Scientist: What surface of the target does the binder cover?

Colleague: The target is RlpA, a probable endolytic peptidoglycan transglycosylase from an unclassified Bacteroidota bacterium, or possibly one domain of it. The binder lays two helices across its strands and loops, where aromatic and aliphatic side chains sit among charged ones. Every structure and binding outcome here is a computed prediction, with no experimental measurement behind it.

Scientist: The target sequence is MHAQESVVDSVWKPVYCDTGYASFYANKFEGRRTANGERYRKKYFTAAHKTLPFGTFLKVTNPKNYKWVIVRVNDRGPHHKKRIIDLSFKAAKHLGIMRSSGIAKVYIEEVPKISPQQKE

The starting binder is MSKLEKRVRELLKPFVKFTEGQIDGIEDSDKEDIKMQGEVLKQAQEVYKSMLEFFKEKKIKLTEEEKELLEKIKKNLKEWEKLYKKRKKELKQ

Folding the sequences together gives this model.
């Protein structure tokens, strides 16, 4: 998706979506280096994803309670086939996953990327 | 309403919550956290500007609730930036 859609020069493109299981980082990971070189901090809204570029914002929705958060991808994983995303502690807390067993089905969708300077 | 328009409108509430969460965490940040916070703040400001341009260019009429959410995002980004600069100065970065 390089030149984007030439029709609009892709200010807001169709976006990645997925459904699958989420878990969250154990407390022992606080301060450890993530795959993008940052340190994991339980107090921020971050996530691990298998393939999405680092810096990607995702909207994550828990369909059981209709809660949602935005997270930023800064790590790789999960390495388990059933899980699609590992959430920071703060993200999991706000989604209500902590209270529901620590693993929950979620919907994820990419926050669209925007390139406004090509429009006019 | 297009699918894209609906998605952008539906990001408003989550973005309010995201910015509030960043504000809540900033007072206790160390030097590395603050460096990361600077990058995340910049990215969040760009998303906000792009939302405004999208609504303007598509001539989208926002509901009163949506206008209030946008104003809250604007206020949160300003507060986040203020707190970020204050904390960065305290850490002598």
């Amino acid at each position: 998706m390089h030149a984007q859609e030439s029709v609009v020069d892709s200010v807001w493109k169709p976006v990645y979506c997925d459904t699958g299981y989420a878990s969250f980082y154990a407390n022992k990971f606080e301060g450890r280096r993530t795959a993008n070189g940052e340190r994991y901090r339980k107090k921020y809204f971050t996530a691990a994803h298998k393939t999405l570029p680092f810096g990607t914002f995702l909207k994550v929705t828990n369909p059981k309670n209709y809660k949602w958060v935005i997270v930023r991808v800064n790590d790789r994983g999960p390495h388990h086939k059933k899980r699609i995303i590992d959430l920071s502690f703060k993200a999991a807390k706000h989604l209500g996953i902590m209270r529901s067993s620590g693993i929950a089905k979620v919907y994820i969708e990419e926050v669209p990327k925007i390139s406004p300077q090509q429009k006019e | 309403m297009s699918k894209l328009e609906k998605r952008v409108r539906e990001l408003l509430k989550p973005f309010v919550k995201f910015t509030e969460g960043q504000i809540d965490g900033i007072e206790d940040s160390d030097k590395e956290d603050i460096k990361m916070q600077g990058e995340v703040l910049k990215q969040a400001q760009e998303v906000y500007k792009s939302m405004l341009e999208f609504f303007k260019e598509k001539k989208i009429k926002l509901t009163e609730e949506e206008k209030e959410l946008l104003e809250k995002i604007k206020k949160n980004l300003k507060e986040w930036e203020k707190l970020y600069k204050k904390r960065k100065k305290e850490l002598k970065q």

Where does it make contact?

Colleague: The binder's Leu4, Val8 and Phe54 gather around the target's Trp12, and its Phe18 rests on the target's Phe45, Phe57 and Ile70. Near the turn between the helices, its Asp30, Glu32 and Asp33 pair with target arginines.

Scientist: Each design is compared with the best design so far. What does E53F, in the second helix, do?

Colleague: It is expected to enhance affinity, and it is carried forward. The glutamate only grazes the target's Pro116, whereas phenylalanine lies against the target's Val8, Ile114 and Lys119. A ring probably suits these hydrocarbon surfaces better than a carboxylate, which is costly to remove from water.

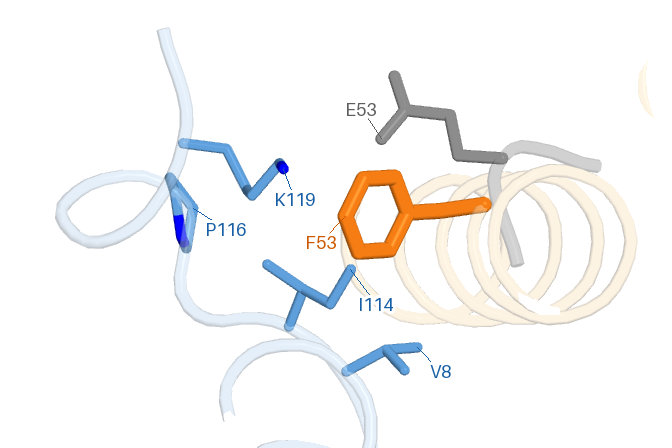
E53F beside target Val8, Ile114, Pro116 and Lys119, with the old side chain gray, the new one orange and target residues blue. Only one of the repeated predictions is pictured each time, with dashes for its possible hydrogen bonds; the text counts only contacts that most of the models share.

Scientist: And K13R in the first helix, with V40I and F53Y in the second?

Colleague: Predicted affinity falls, so Phe53 and the other existing residues stay. Arg13 gives up the lysine's contact with the target's Trp68, and Tyr53 keeps the target's Val8 but loses Ile114 and Lys119. Ile40 meets the target's Arg72 as valine does. The lost packing may be responsible, but no single substitution can be blamed.

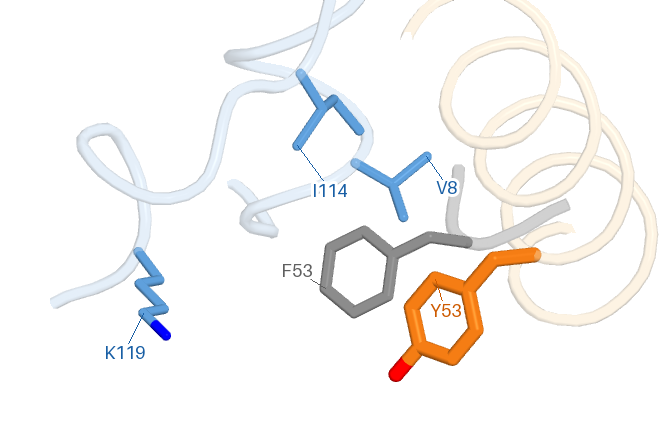
F53Y with target Val8, Ile114 and Lys119.

Scientist: How about E10D and F15N in the first helix, plus K58S in the second?

Colleague: That design is predicted to bind far worse, and the model cannot place it reliably. Beforehand, the binder's Glu10 pairs with the target's Lys59, Phe15 touches the target's Ile70, and Lys58 pairs with the target's Asp9. Shorter or more polar replacements could disturb any of these, so the cause stays open.

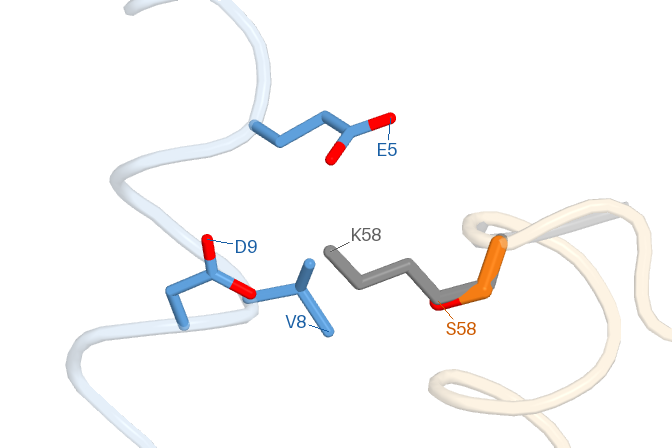
K58S, laid onto the earlier design's pose, with target Glu5, Val8 and Asp9.

Scientist: What comes of V8F, early in the binder's first helix?

Colleague: Predicted affinity rises sharply, and this becomes the best design so far. Valine touches the target's Trp12, while phenylalanine reaches Pro112 as well. The binder's Leu4 also gains that proline, and its Val47 gains the target's Val111. The larger side chain seems to fill out this hydrophobic patch, outweighing a lost backbone hydrogen bond from binder Gly21 to target Lys90.

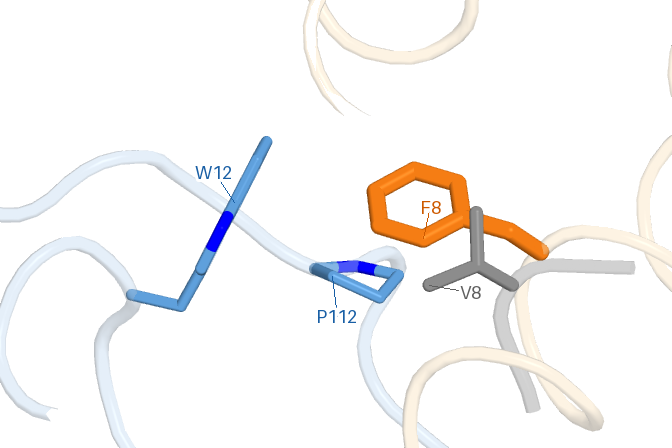
V8F with target Trp12 and Pro112.

Scientist: And M36K, near the start of the second helix?

Colleague: It is expected to reduce affinity greatly, so methionine stays. Either side chain lies against the target's Glu38, and the lysine forms no salt bridge with it. Perhaps the charge is partly buried without compensation, although the contacts hardly explain so large a drop.

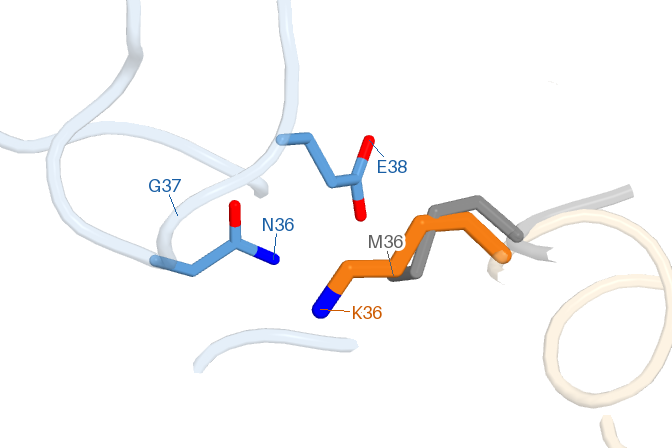
M36K with target Asn36, Gly37 and Glu38.

Scientist: What about K58F, at the far end of that helix?

Colleague: The design is predicted to bind much worse and is dropped. Phenylalanine settles on the target's Val8, which the lysine only brushes here, while binder Gln22 loses target Tyr44. The lysine pairs with the target's Asp9 in some other designs, so its charge may matter more than the added packing.

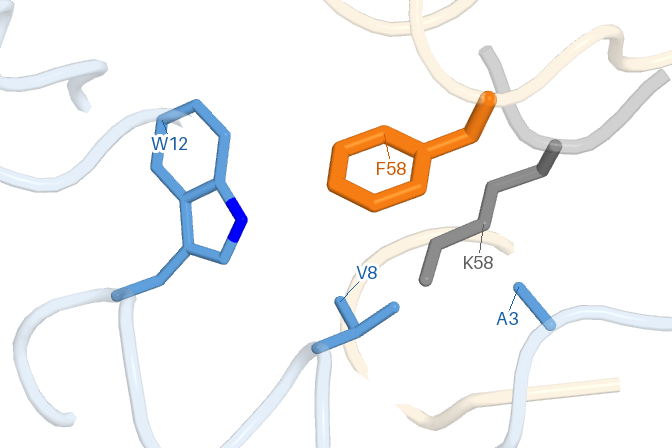
K58F with target Ala3, Val8 and Trp12.

Scientist: How does F18M, midway along the first helix, fare?

Colleague: Predicted affinity falls steeply, and no trustworthy binding arrangement emerges. Phe18, which stays, bridges the target's Phe45, Phe57 and Ile70. Methionine is hydrophobic too, so the site probably needs the broad, rigid shape of a ring.

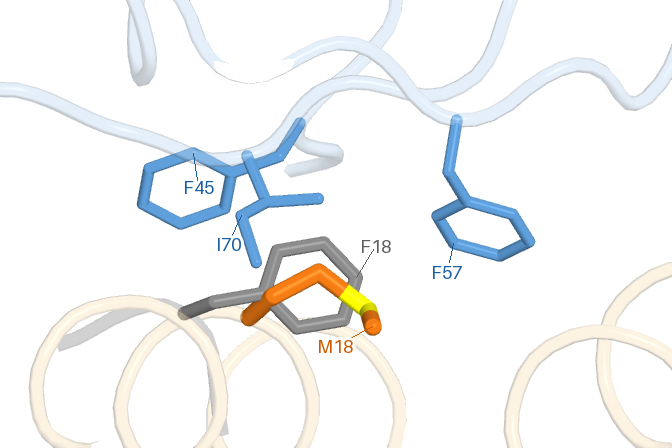
F18M with target Phe45, Phe57 and Ile70.

Scientist: What happens with E39R in the second helix?

Colleague: This one is predicted to bind better and is kept. The binder's glutamate has no lasting contact with the target, but arginine makes a salt bridge to the target's Glu38. Reversing the charge plausibly turns an unhelpful neighbor of that acid into a partner.

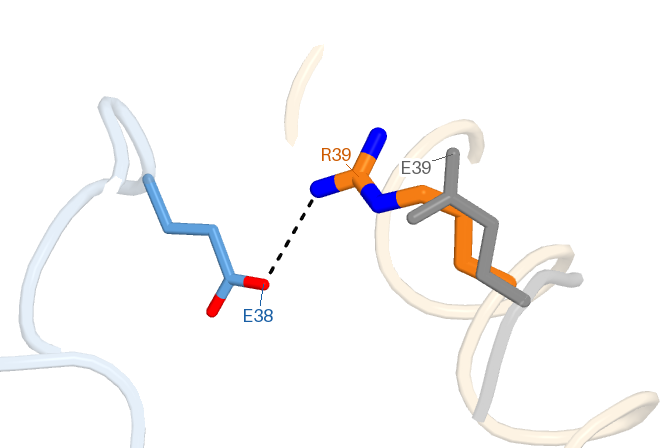
E39R with target Glu38.

Scientist: And K61E, in the loop after that helix?

Colleague: Predicted affinity is essentially unchanged, and lysine stays. Neither residue holds any contact with the target, which probably explains why charge matters little here.

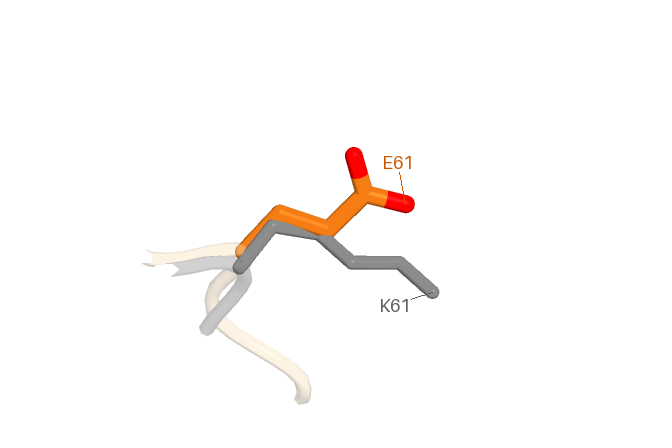
K61E, with no target residue close enough to be drawn.

Scientist: What does D28Y do at the end of the first helix?

Colleague: It is expected to reduce affinity substantially and is discarded. Aspartate and tyrosine both just skim the target's Lys43, so the contacts don't account for the result. A bulky ring might disturb the binder's turn, but that is a guess.

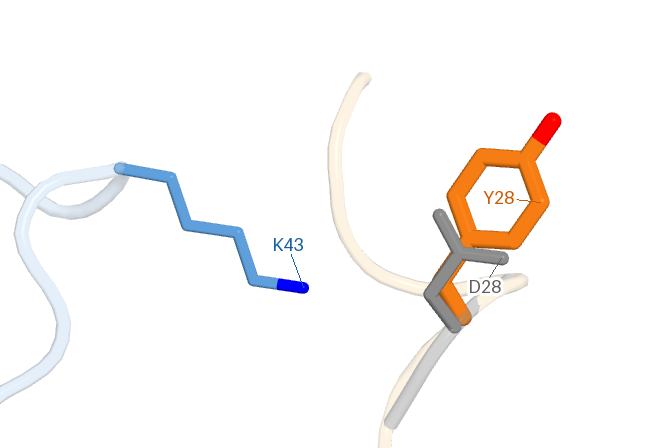
D28Y with target Lys43.

Scientist: And E32M, just beyond the turn?

Colleague: Predicted affinity falls a long way, so Glu32 stays. It forms salt bridges with the target's Arg33 and Arg39, whereas methionine makes only faint contact with the target's Glu38. Those arginines apparently need an acidic partner, which an uncharged chain of similar length cannot supply.

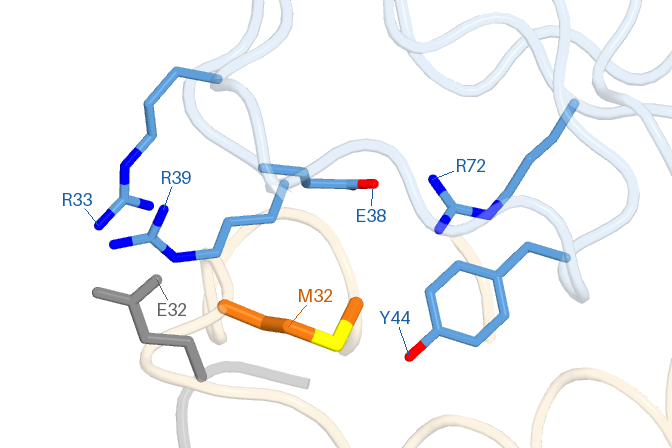
E32M with target Arg33, Glu38, Arg39, Tyr44 and Arg72.

Scientist: How about K17Y and D24S in the first helix, with D30T in the turn?

Colleague: Together they are predicted to bind far worse, and none is kept. Tyr17 retains the lysine's contacts with the target's Trp68 and His94 but loses Phe45. Thr30 cannot make the aspartate's salt bridge to the target's Arg41. Position 24 scarcely reaches the target's Lys90 either way. The missing bridge is a plausible cause, though it is not tested alone.

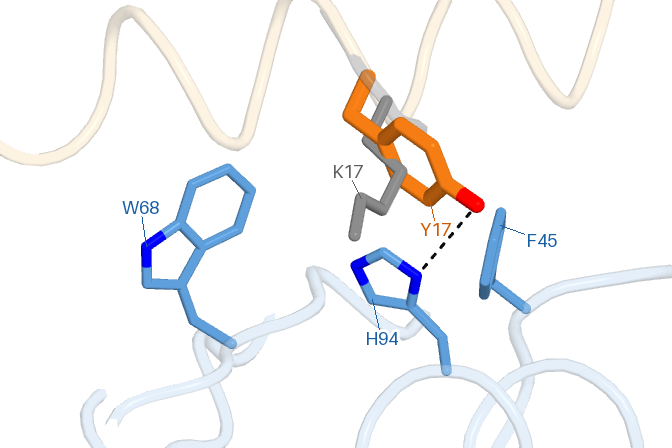
K17Y with target Phe45, Trp68 and His94.

Scientist: And G21V and D28E in the first helix, with Q43E in the second?

Colleague: The combination is expected to enhance affinity, giving a new best design so far. Val21 nestles against the target's Tyr44, Phe45 and Lys90, which glycine hardly reaches. Glu43 keeps the glutamine's contact with the target's Phe57 and adds a salt bridge to Arg72. Glu28, like aspartate, only grazes the target's Lys43. Both the packing and the charge pairing could help, but this design cannot separate them.

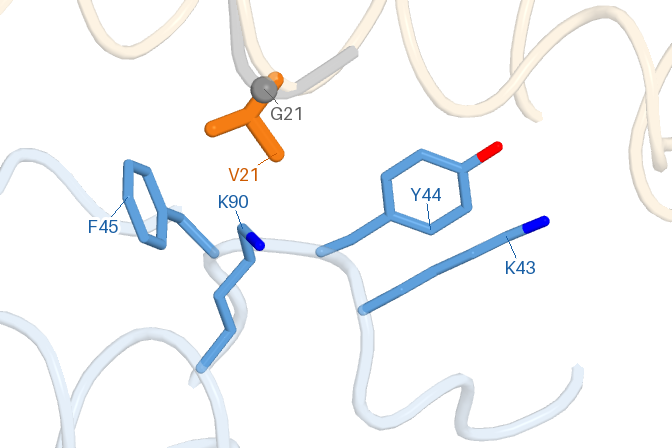
G21V with target Lys43, Tyr44, Phe45 and Lys90.

Scientist: Back at binder position 8, what does F8M do?

Colleague: It is predicted to bind about as well, and phenylalanine stays. Methionine covers the target's Trp12 and Pro112 too. Given the earlier result with valine, this position seems to need hydrophobic reach more than aromatic character.

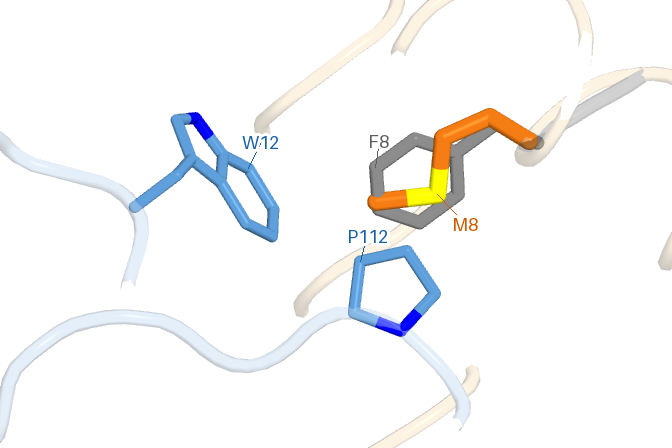
F8M with target Trp12 and Pro112.

Scientist: And F54H, in the second helix?

Colleague: No real change in affinity is expected, so Phe54 remains. Histidine lies on the target's Trp12 as phenylalanine does, suggesting that a smaller, more polar ring can serve here.

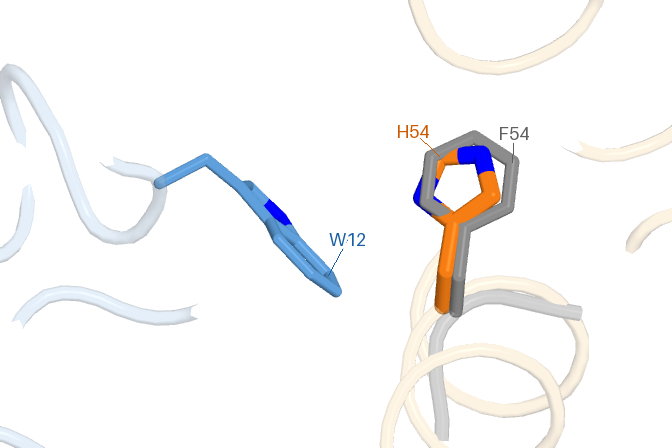
F54H with target Trp12.

Scientist: What about L4N, near the binder's amino terminus?

Colleague: Predicted affinity holds roughly level, and leucine is retained. Asparagine keeps the target's Pro112 but lets go of Trp12. The binder's Phe8 and Phe54 probably cover that tryptophan well enough without it.

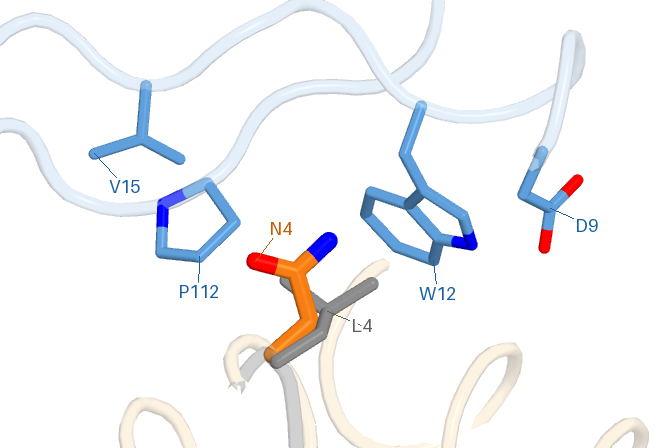
L4N with target Asp9, Trp12, Val15 and Pro112.

Scientist: How does V21G, in the first helix, compare?

Colleague: Predicted affinity falls, so valine stays. Glycine loses the target's Tyr44 and only skims Phe45 and Lys90. This reversal isolates the valine's contribution within the earlier combination. It probably fills a gap at the interface, and may also steady the helix better than flexible glycine.

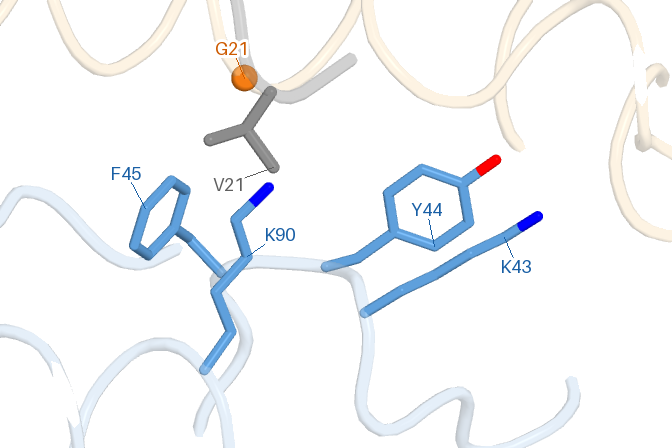
V21G with target Lys43, Tyr44, Phe45 and Lys90.

Scientist: And E28A, at the end of that helix?

Colleague: The design is predicted to bind much the same, and Glu28 stays. Both residues have only marginal contact with the target's Lys43. Since alanine is tolerated, the earlier trouble with tyrosine more likely reflects its bulk or shape than the missing charge.

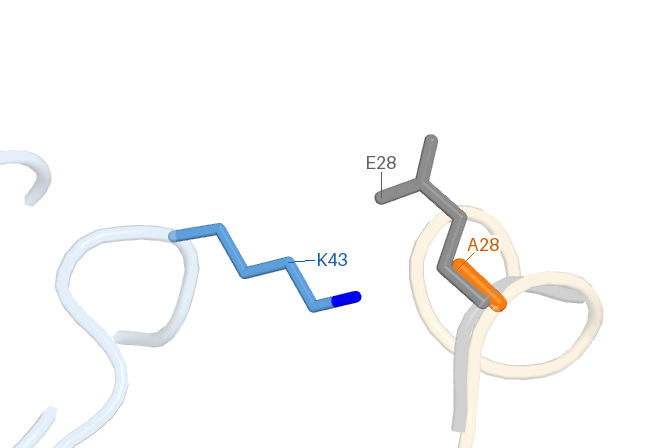
E28A with target Lys43.

Scientist: What comes of E10Y, in the first helix?

Colleague: Predicted affinity hardly moves, and glutamate is kept. Its salt bridge to the target's Lys59 gives way to a glancing tyrosine contact. That bridge appears dispensable, perhaps because water competes effectively for its charges.

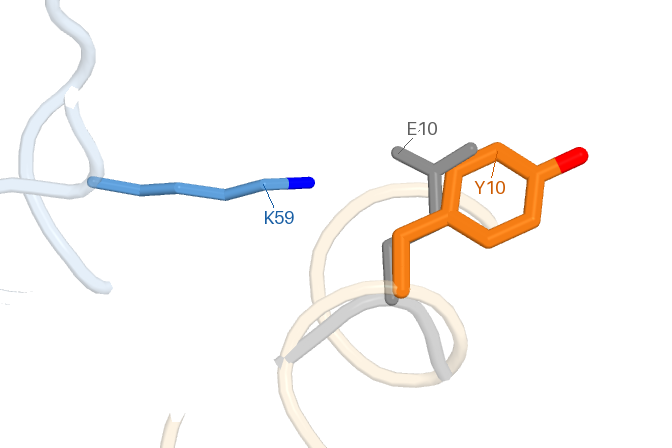
E10Y with target Lys59.

Scientist: Which design is best overall?

Colleague: The one carrying V8F, G21V, D28E, E39R, Q43E and E53F. It is predicted to bind far better than the starting binder, with a confidently modelled interface.

Its sequence is MSKLEKRFRELLKPFVKFTEVQIDGIEESDKEDIKMQGRVLKEAQEVYKSMLFFFKEKKIKLTEEEKELLEKIKKNLKEWEKLYKKRKKELKQ

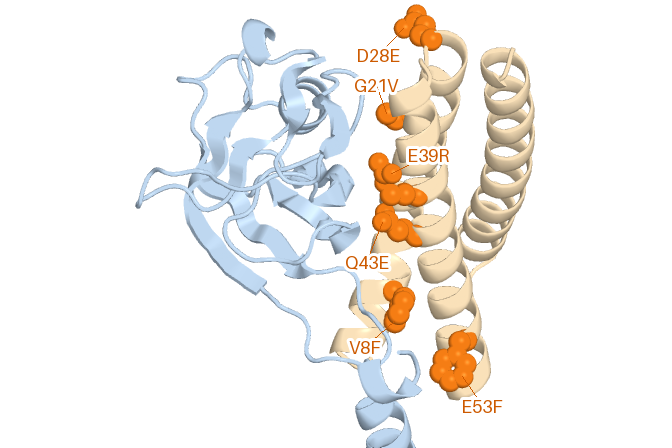
The whole final complex, with the target pale blue, the binder pale orange and side chains that differ from the start as orange spheres.

Scientist: So what does this target want from a binder?

Colleague: The predictions favor hydrophobic packing supported by well-placed charges. They favor phenylalanine at binder position 18 against the target's Phe45, Phe57 and Ile70, and valine at 21 against Tyr44 and Phe45. The patch around the target's Trp12 and Pro112 suits a large hydrophobic residue at binder position 8, either phenylalanine or methionine. Phenylalanine is also favored at 53, where it ends up on Trp12.

Among the charges, they favor glutamate at binder position 32 for the target's Arg33 and Arg39, and arginine at 39 for the target's Glu38. The binder's Asp30 and Glu43 pair with the target's Arg41 and Arg72, though neither is tested alone. Binder positions 4, 10, 54 and 61 tolerate the substitutions tried, and 28 accepts alanine.

The predictions argue against removing the ring at binder position 18 or the acid at 32, and against glycine at 21, tyrosine at 28, lysine in place of Met36 and phenylalanine in place of Lys58.